# Side-chain swaps in a nanobody against NapD

The target was the NapD protein from Planctomycetaceae.

Target sequence: MNISSMVITLVNDVAENSFVEESLAQIPCVEVGHRHGSKIPIVLEAEDEFDSREWFQRIAQLPGVLKVEVAFVSFEDLNPVTSQEVEPQE

Starting nanobody, numbered sequentially along the chain: EVQLVESGGGLVQPGGSLRLSCAASGFTISYAIMAWFRQAPGKEREGVSGINIFLESTYYADSVKGRFTISSDNAKNTVYLQMNSLRPEDTAVYYCARVNRGRIKELREEDIDYWGKGTLVTVSS

Computed backbone of the complex, before any changes:
């Protein structure tokens, strides 16, 4: 299980970005935090690294999303790591 | 090494207030889920309040809602529990904890990877 803290940056166009929060809230493995201007913090709870990458890509492709940045990652199934630590090779 | 050091416990009269502090070292609380648990004499340890600092979201057990407030100061790497309108049933050892996984709505001991040593709060006449 992978826990990722991410920052979603919205496009400037209000019409394009107005449904992003609702779209994120529909995703059961995502917890949406307090929005700060064009930035939305979220936490993604994925089954593994592959599932995490798939969700990252799907979220990055949502209408109104400019970019997604990963701030922190925790890996439960391997030696636990914080963000910026070396991941174990399998 | 991860360490959690609680302070601010003591003896207080019913209706009084106390502020607990939890100084964290060995990690930054900015991306953490931090929680307060308590254990009253003869009872199981129970979740009191939690905070996801990155998301700015908080949780309170029903028994403390409206009376307790969890907060943080990232610059001091410290989590606080402001306890107001204290009651005799709030008497317990209060523990700071770091949640390894899960959501703050489900404060369970099995999800905790680090515990503080605890600070005693006694609410009595």
């Amino acid at each position: 299980m992978n826990i990722s803290s991410m920052v979603i940056t919205l496009v400037n166009d209000v019409a394009e970005n107005s449904f992003v929060e609702e779209s994120l809230a529909q995703i059961p493995c995502v917890e949406v935090g307090h929005r700060h201007g064009s930035k939305i913090p979220i936490v993604l709870e994925a089954e593994d690294e592959f599932d995490s990458r798939e969700w990252f890509q799907r979220i990055a492709q949502l209408p109104g999303v400019l970019k997604v940045e990963v701030a922190f990652v925790s890996f439960e199934d391997l030696n636990p790591v914080t963000s910026q630590e070396v991941e174990p090779q399998e | 090494e991860v360490q959690l050091v609680e302070s601010g416990g003591g003896l207080v009269q019913p209706g009084g207030s106390l502020r607990l502090s939890c100084a964290a070292s060995g990690f930054t609380i900015s991306y953490a889920i931090m929680a307060w648990f308590r254990q009253a004499p003869g009872k199981e340890r129970e979740g009191v309040s939690g905070i996801n600092i990155f998301l700015e979201s908080t949780y309170y057990a029903d028994s403390v809602k409206g009376r307790f407030t969890i907060s943080s100061d990232n610059a001091k790497n410290t989590v606080y529990l402001q306890m107001n309108s204290l009651r005799p049933e709030d008497t317990a050892v209060y523990y700071c904890a770091r949640v390894n996984r899960g959501r703050i709505k489900e404060l369970r001991e099995e999800d905790i990877d680090y515990w503080g040593k605890g600070t005693l709060v006694t609410v009595s006449s």

All structures and binding changes described here were predicted by computation, and none was measured.

## Leu55 to Ser

Swapping the binder's Leu55 to Ser sharply lowered predicted affinity. In the parent, this CDR2 leucine lay against target Glu31, Gly33, Pro41, Ile42 and Val43, and shared a backbone hydrogen bond with target His34. The mutant could not be placed reliably and was dropped. A small polar serine probably could not cover that largely nonpolar patch.

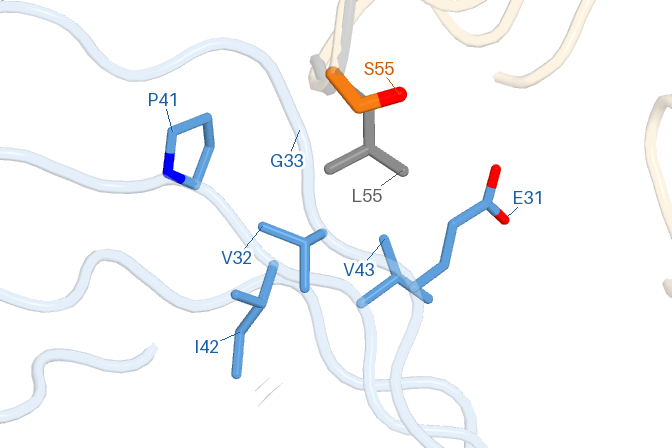
Leu55 to Ser laid onto the parent's pose, with the old side chain gray, the new one orange, and target residues including Glu31, Pro41 and Val43 blue. These views use one predicted model apiece and draw its polar contacts as dashes; only those that persist from model to model count as bonds in the text.

## Gly102 to Ala

Gly102 to Ala, in CDR3, was a probable improvement. Glycine had no steady contact, whereas alanine touched target Val43 and made a backbone hydrogen bond to target Glu45. Binder Arg101 and Arg103 gained packing too, although CDR2 lost some contact. The methyl group may have both added surface and steadied the loop. This mutant became the parent.

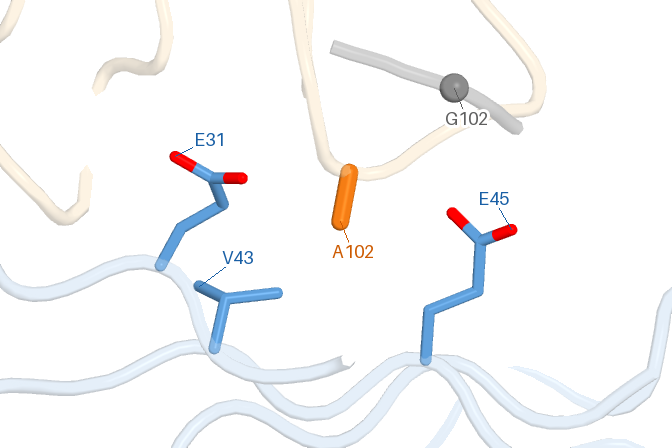
Gly102 to Ala near target Glu31, Val43 and Glu45, with the parent laid onto the new pose.

## Asn100 to Tyr, Arg103 to Ser and Tyr114 to Arg

For Asn100 to Tyr, Arg103 to Ser and Tyr114 to Arg together, the computed call was better. The pose shifted, and where asparagine had only grazed the target, CDR3's new tyrosine nestled against target Met1, Ile3, Ser74, Phe75 and Glu76, with hydrogen bonds to the backbone there. Binder Ser103 still touched target Glu31 but lacked arginine's salt bridge, and position 114 made no steady contact either way. Tyrosine offered a plausible explanation, but no swap was isolated. All three were carried forward.

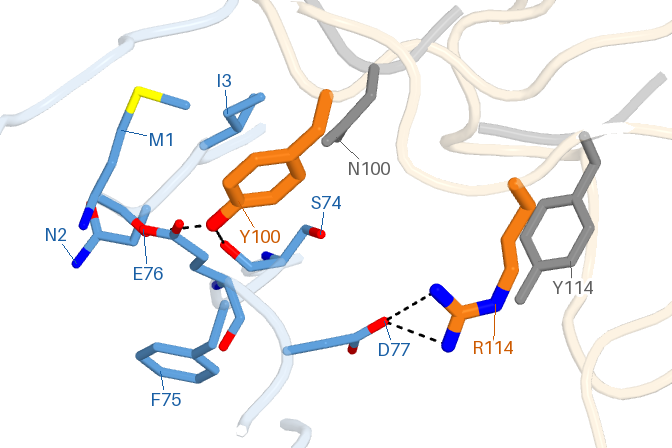
Asn100 to Tyr and Tyr114 to Arg, with target residues including Met1, Ile3, Phe75 and Glu76.

## Ala32 to Ser

Changing Ala32 to Ser in CDR1 lowered predicted affinity. Neither residue engaged the target steadily, so the contacts did not explain the loss. Alanine stayed.

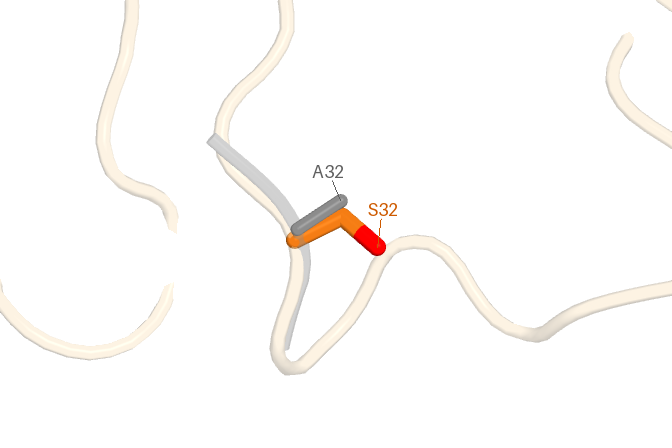
Ala32 to Ser, with no target residue near enough to draw.

## Ile33 to Ala

Ile33 to Ala came out as a probable gain and was kept. This CDR1 position had no lasting target contact before or after. Elsewhere, binder Glu56 met target His34 and binder Ala102 met target Glu31 and Val43, while binder Leu55 and Tyr100 lost some packing. The benefit was presumably indirect, perhaps from giving the loops room to settle.

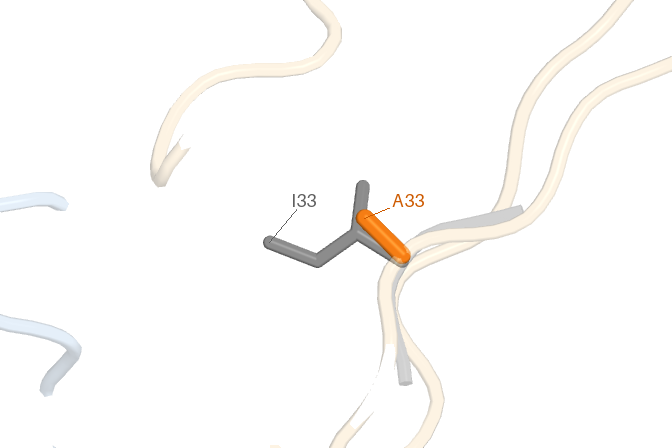
Ile33 to Ala, with no target residue within drawing range.

## Asn52 to Arg

The prediction for Asn52 to Arg was better. Asparagine had only brushed target Val43, while arginine rested against it, suggesting that its long aliphatic stem suited this CDR2 site. Binder Leu55 regained target Val32, and binder Ala102 moved its packing from target Glu31 and Val43 to Glu45. The mutant became the parent.

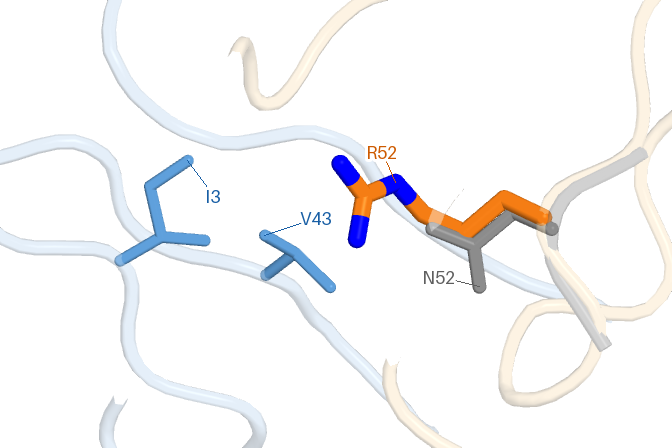
Asn52 to Arg beside target Ile3 and Val43.

## Phe54 to Ala

Trimming Phe54 to Ala greatly reduced modelled affinity. The CDR2 ring had covered target Ser5, Met6, Val7, Pro41 and Ala71, all on strands, whereas alanine scarcely reached Pro41. The swap probably left this hydrophobic surface uncovered, and it was discarded.

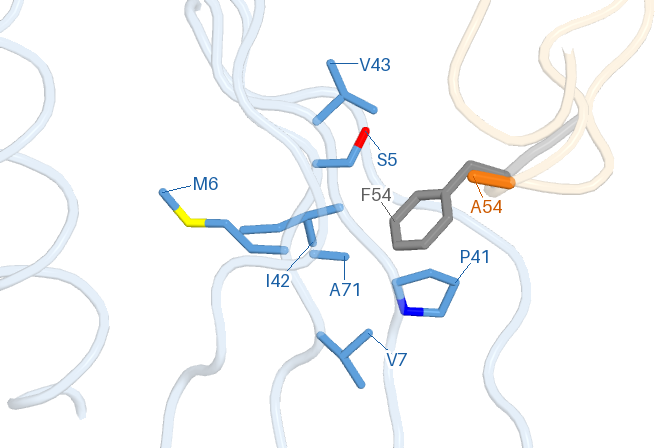
Phe54 to Ala, with target residues including Ser5, Val7, Pro41 and Ala71.

## Phe54 to Ile

Phe54 to Ile was a probable impairment, and a large one. The pose moved, and the ring's broad contact dwindled to glancing touches on target Ser5, Pro41 and Val43. Hydrophobicity alone seemed insufficient, perhaps because a shorter, branched side chain could not match a flat ring. Phenylalanine stayed.

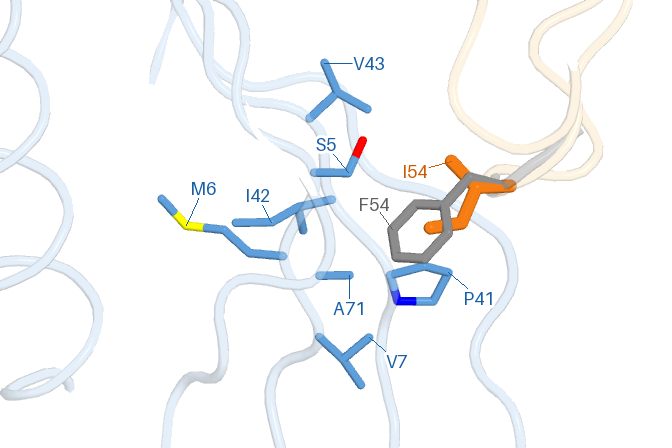
Phe54 to Ile, with target residues including Ser5, Pro41 and Val43.

## Tyr100 to Pro

On Tyr100 to Pro, the computed call was far worse. Proline kept only target Met1 among tyrosine's partners and lost the hydrogen bonds. Binder Ser103 also left target Glu31, and binder Asp113 approached the like-charged target Glu76. Lost packing and a constrained backbone may both have contributed. The parent stood.

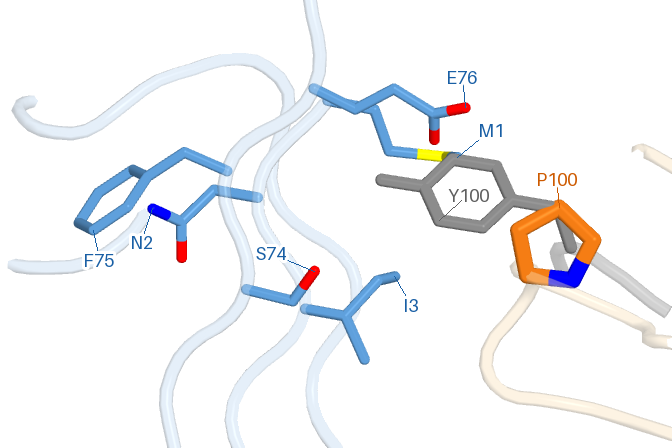
Tyr100 to Pro, with target residues including Met1, Ile3 and Glu76.

## Phe54 to Asp, Tyr100 to Phe and Ala102 to Ser

Combining Phe54 to Asp, Tyr100 to Phe and Ala102 to Ser cut predicted affinity steeply. No dependable pose emerged, and the mutant was set aside. Putting a charge where the binder's Phe54 had covered nonpolar strands was a likely cost, though the swaps' shares could not be separated.

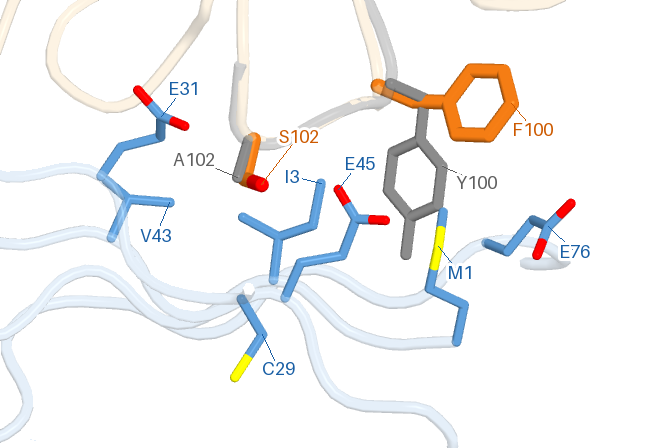
Tyr100 to Phe and Ala102 to Ser laid onto the parent's pose, near target Met1, Ile3, Val43 and Glu45.

## Arg101 to Val, Ala102 to Trp and Ser103 to Asn

Arg101 to Val, Ala102 to Trp and Ser103 to Asn amounted to a severe predicted impairment. In the parent, Arg101 formed a salt bridge with target Glu45, Ala102 sat against that same glutamate, and Ser103 touched target Glu31. The mutant's placement was uncertain. Valine removed the positive charge and tryptophan may have crowded the site, but neither was tested alone. None was kept.

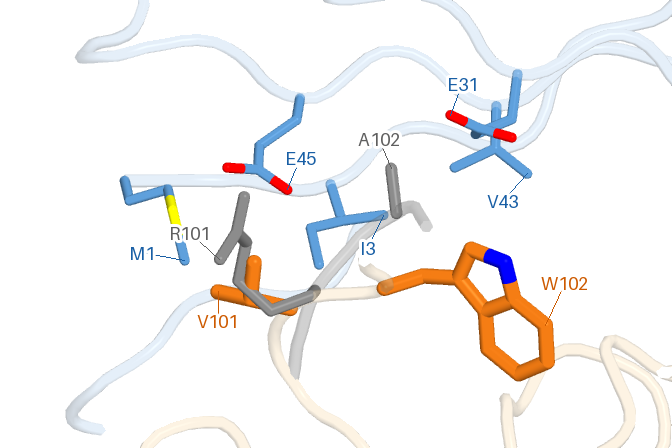
Ala102 to Trp and Arg101 to Val laid onto the parent's pose, near target Glu31, Val43 and Glu45.

## Tyr31 to Thr, Arg52 to Pro and Phe54 to Trp

The modelled verdict on Tyr31 to Thr, Arg52 to Pro and Phe54 to Trp was far worse. The parent's Tyr31, in CDR1, had leaned on target Ala71 and Phe72, and its Arg52 on target Val43. Without a trustworthy pose, a lost ring, a proline-distorted CDR2 and an oversized tryptophan all remained possible causes. The parent was retained.

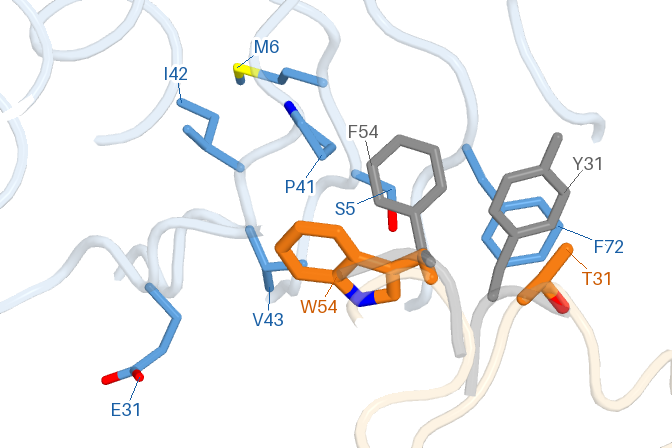
Phe54 to Trp and Tyr31 to Thr laid onto the parent's pose, near target Met6, Pro41 and Phe72.

## Phe54 to Tyr, Tyr100 to Lys and Arg101 to Pro

Together, Phe54 to Tyr, Tyr100 to Lys and Arg101 to Pro greatly weakened predicted binding. The swaps added a hydroxyl to the ring facing target Met6 and Val7, removed the ring beside target Ile3 and Phe75, and took away target Glu45's salt-bridge partner. Any of these could have mattered. The mutant found no convincing pose and was dropped.

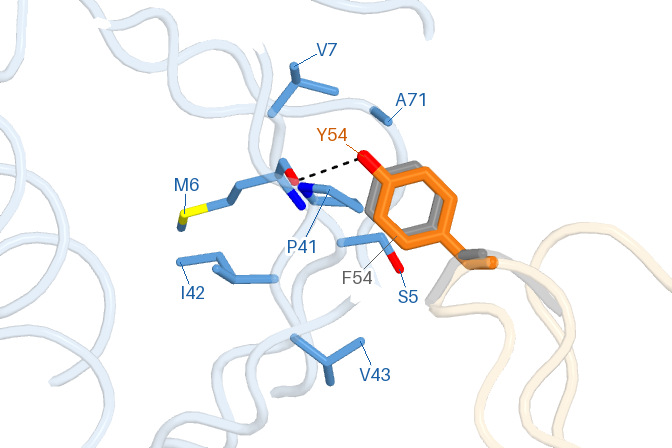
Phe54 to Tyr, with target residues including Met6, Val7 and Pro41.

## Arg52 to Val, Phe54 to Tyr and Leu55 to Met

Arg52 to Val, Phe54 to Tyr and Leu55 to Met were a probable major setback. The parent's three CDR2 residues had jointly covered the strands around target Pro41 and Val43. Their replacements were largely hydrophobic yet gave no reliable pose, hinting that this surface required a particular shape. The parent was unchanged.

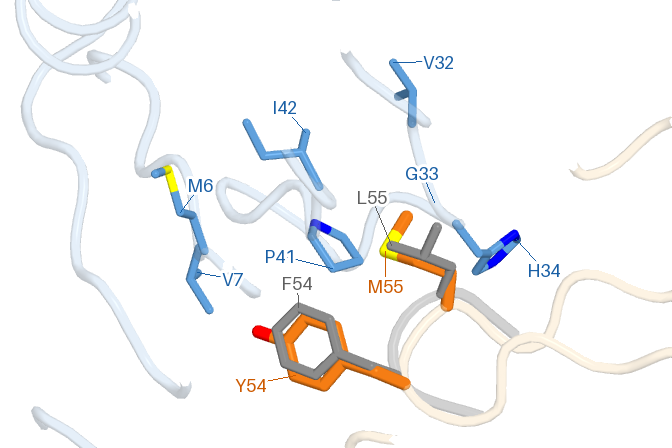
Phe54 to Tyr and Leu55 to Met laid onto the parent's pose, near target Val7, Val32, His34 and Pro41.

## Tyr31 to Arg, Arg101 to His and Ser103 to Ala

For Tyr31 to Arg, Arg101 to His and Ser103 to Ala, the prediction was far worse. In a shifted pose, binder Arg31 kept target Phe72 but lost Ala71. Binder His101 traded the salt bridge for contact with target Met1 and Ile3, while binder Tyr100 lost its hold on that methionine. Binder Ala103 only skimmed target Glu31 and Glu45. New contacts, including a salt bridge from binder Arg52 to target Glu31, apparently did not compensate, and the swaps were discarded.

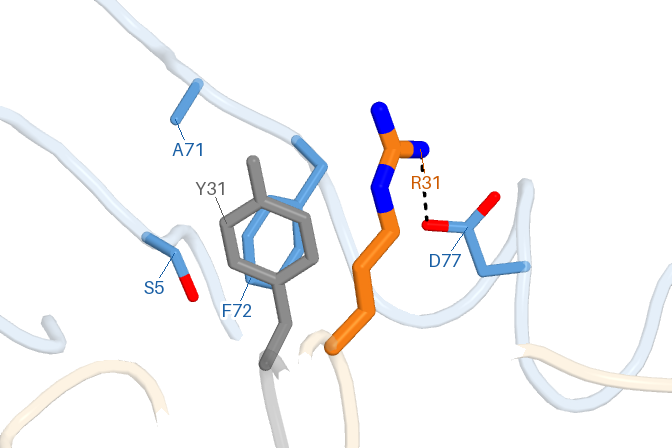
Tyr31 to Arg beside target Ser5, Ala71, Phe72 and Asp77.

## Tyr100 to Phe

Swapping Tyr100 to Phe left predicted affinity about unchanged. Phenylalanine lost the hydrogen bonds to the target backbone but still lay against target Met1, Ile3, Ser74, Phe75 and Glu76. Ring packing therefore seemed to matter more than the hydroxyl. The parent kept tyrosine.

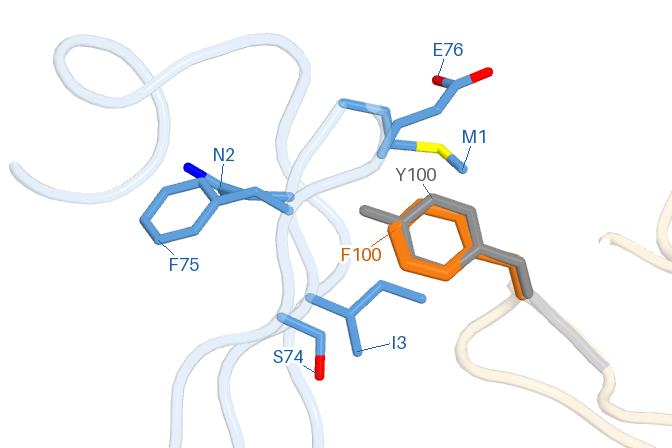
Tyr100 to Phe, with target residues including Met1, Ile3, Ser74 and Phe75.

## Tyr100 to Arg

Tyr100 to Arg was a large predicted impairment and was not adopted. The binder shifted, arginine made only faint contact with target Pro28, and binder Ala102 stopped packing against target Glu45. A flexible, charged side chain apparently could not stand in for the ring.

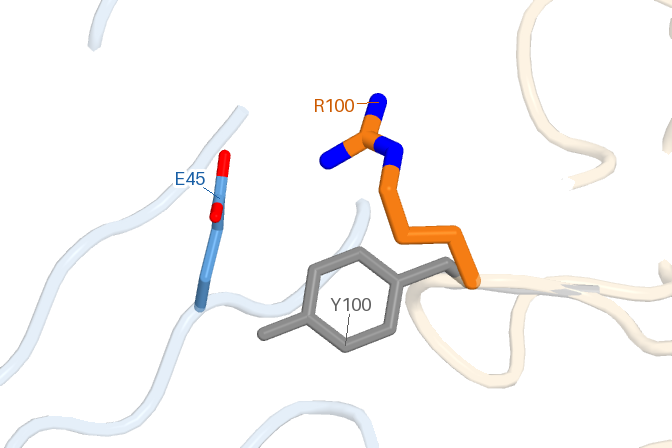
Tyr100 to Arg with target Glu45, the parent laid onto the new pose.

## The resulting design and what NapD favored

The best design carried Ile33 to Ala, Asn52 to Arg, Asn100 to Tyr, Gly102 to Ala, Arg103 to Ser and Tyr114 to Arg. It was predicted to bind far better than the start, and its interface was modelled with confidence.

Final sequence: EVQLVESGGGLVQPGGSLRLSCAASGFTISYAAMAWFRQAPGKEREGVSGIRIFLESTYYADSVKGRFTISSDNAKNTVYLQMNSLRPEDTAVYYCARVYRASIKELREEDIDRWGKGTLVTVSS

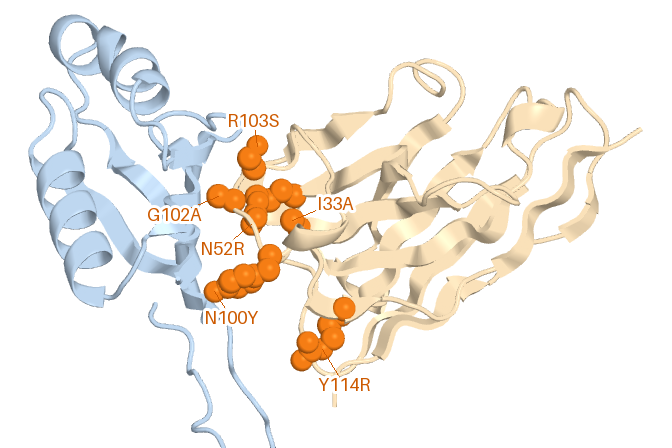
The final complex, with the target pale blue, the binder pale orange and side chains that differ from the start as orange spheres.

The predictions favored closely fitted nonpolar side chains at three binder positions: phenylalanine at 54 over target Met6, Val7 and Pro41, leucine at 55 beside target Ile42 and Val43, and tyrosine or phenylalanine at 100 against target Met1, Ile3 and Phe75. Around these, they preferred arginine at 52 and alanine at 102, plus alanine at 32 and 33, away from direct contact.

Binder Tyr31 added packing, and binder Arg101 and Lys105 formed salt bridges with target Glu45 and Glu31 respectively, though none of these was tested alone.

The predictions argued against small or branched replacements at binder position 54, a small polar residue at 55, and proline or arginine at 100. Tyrosine, tryptophan or aspartate at 54 and tryptophan at 102 appeared only in combined mutants that fared far worse, so the case against each was less certain.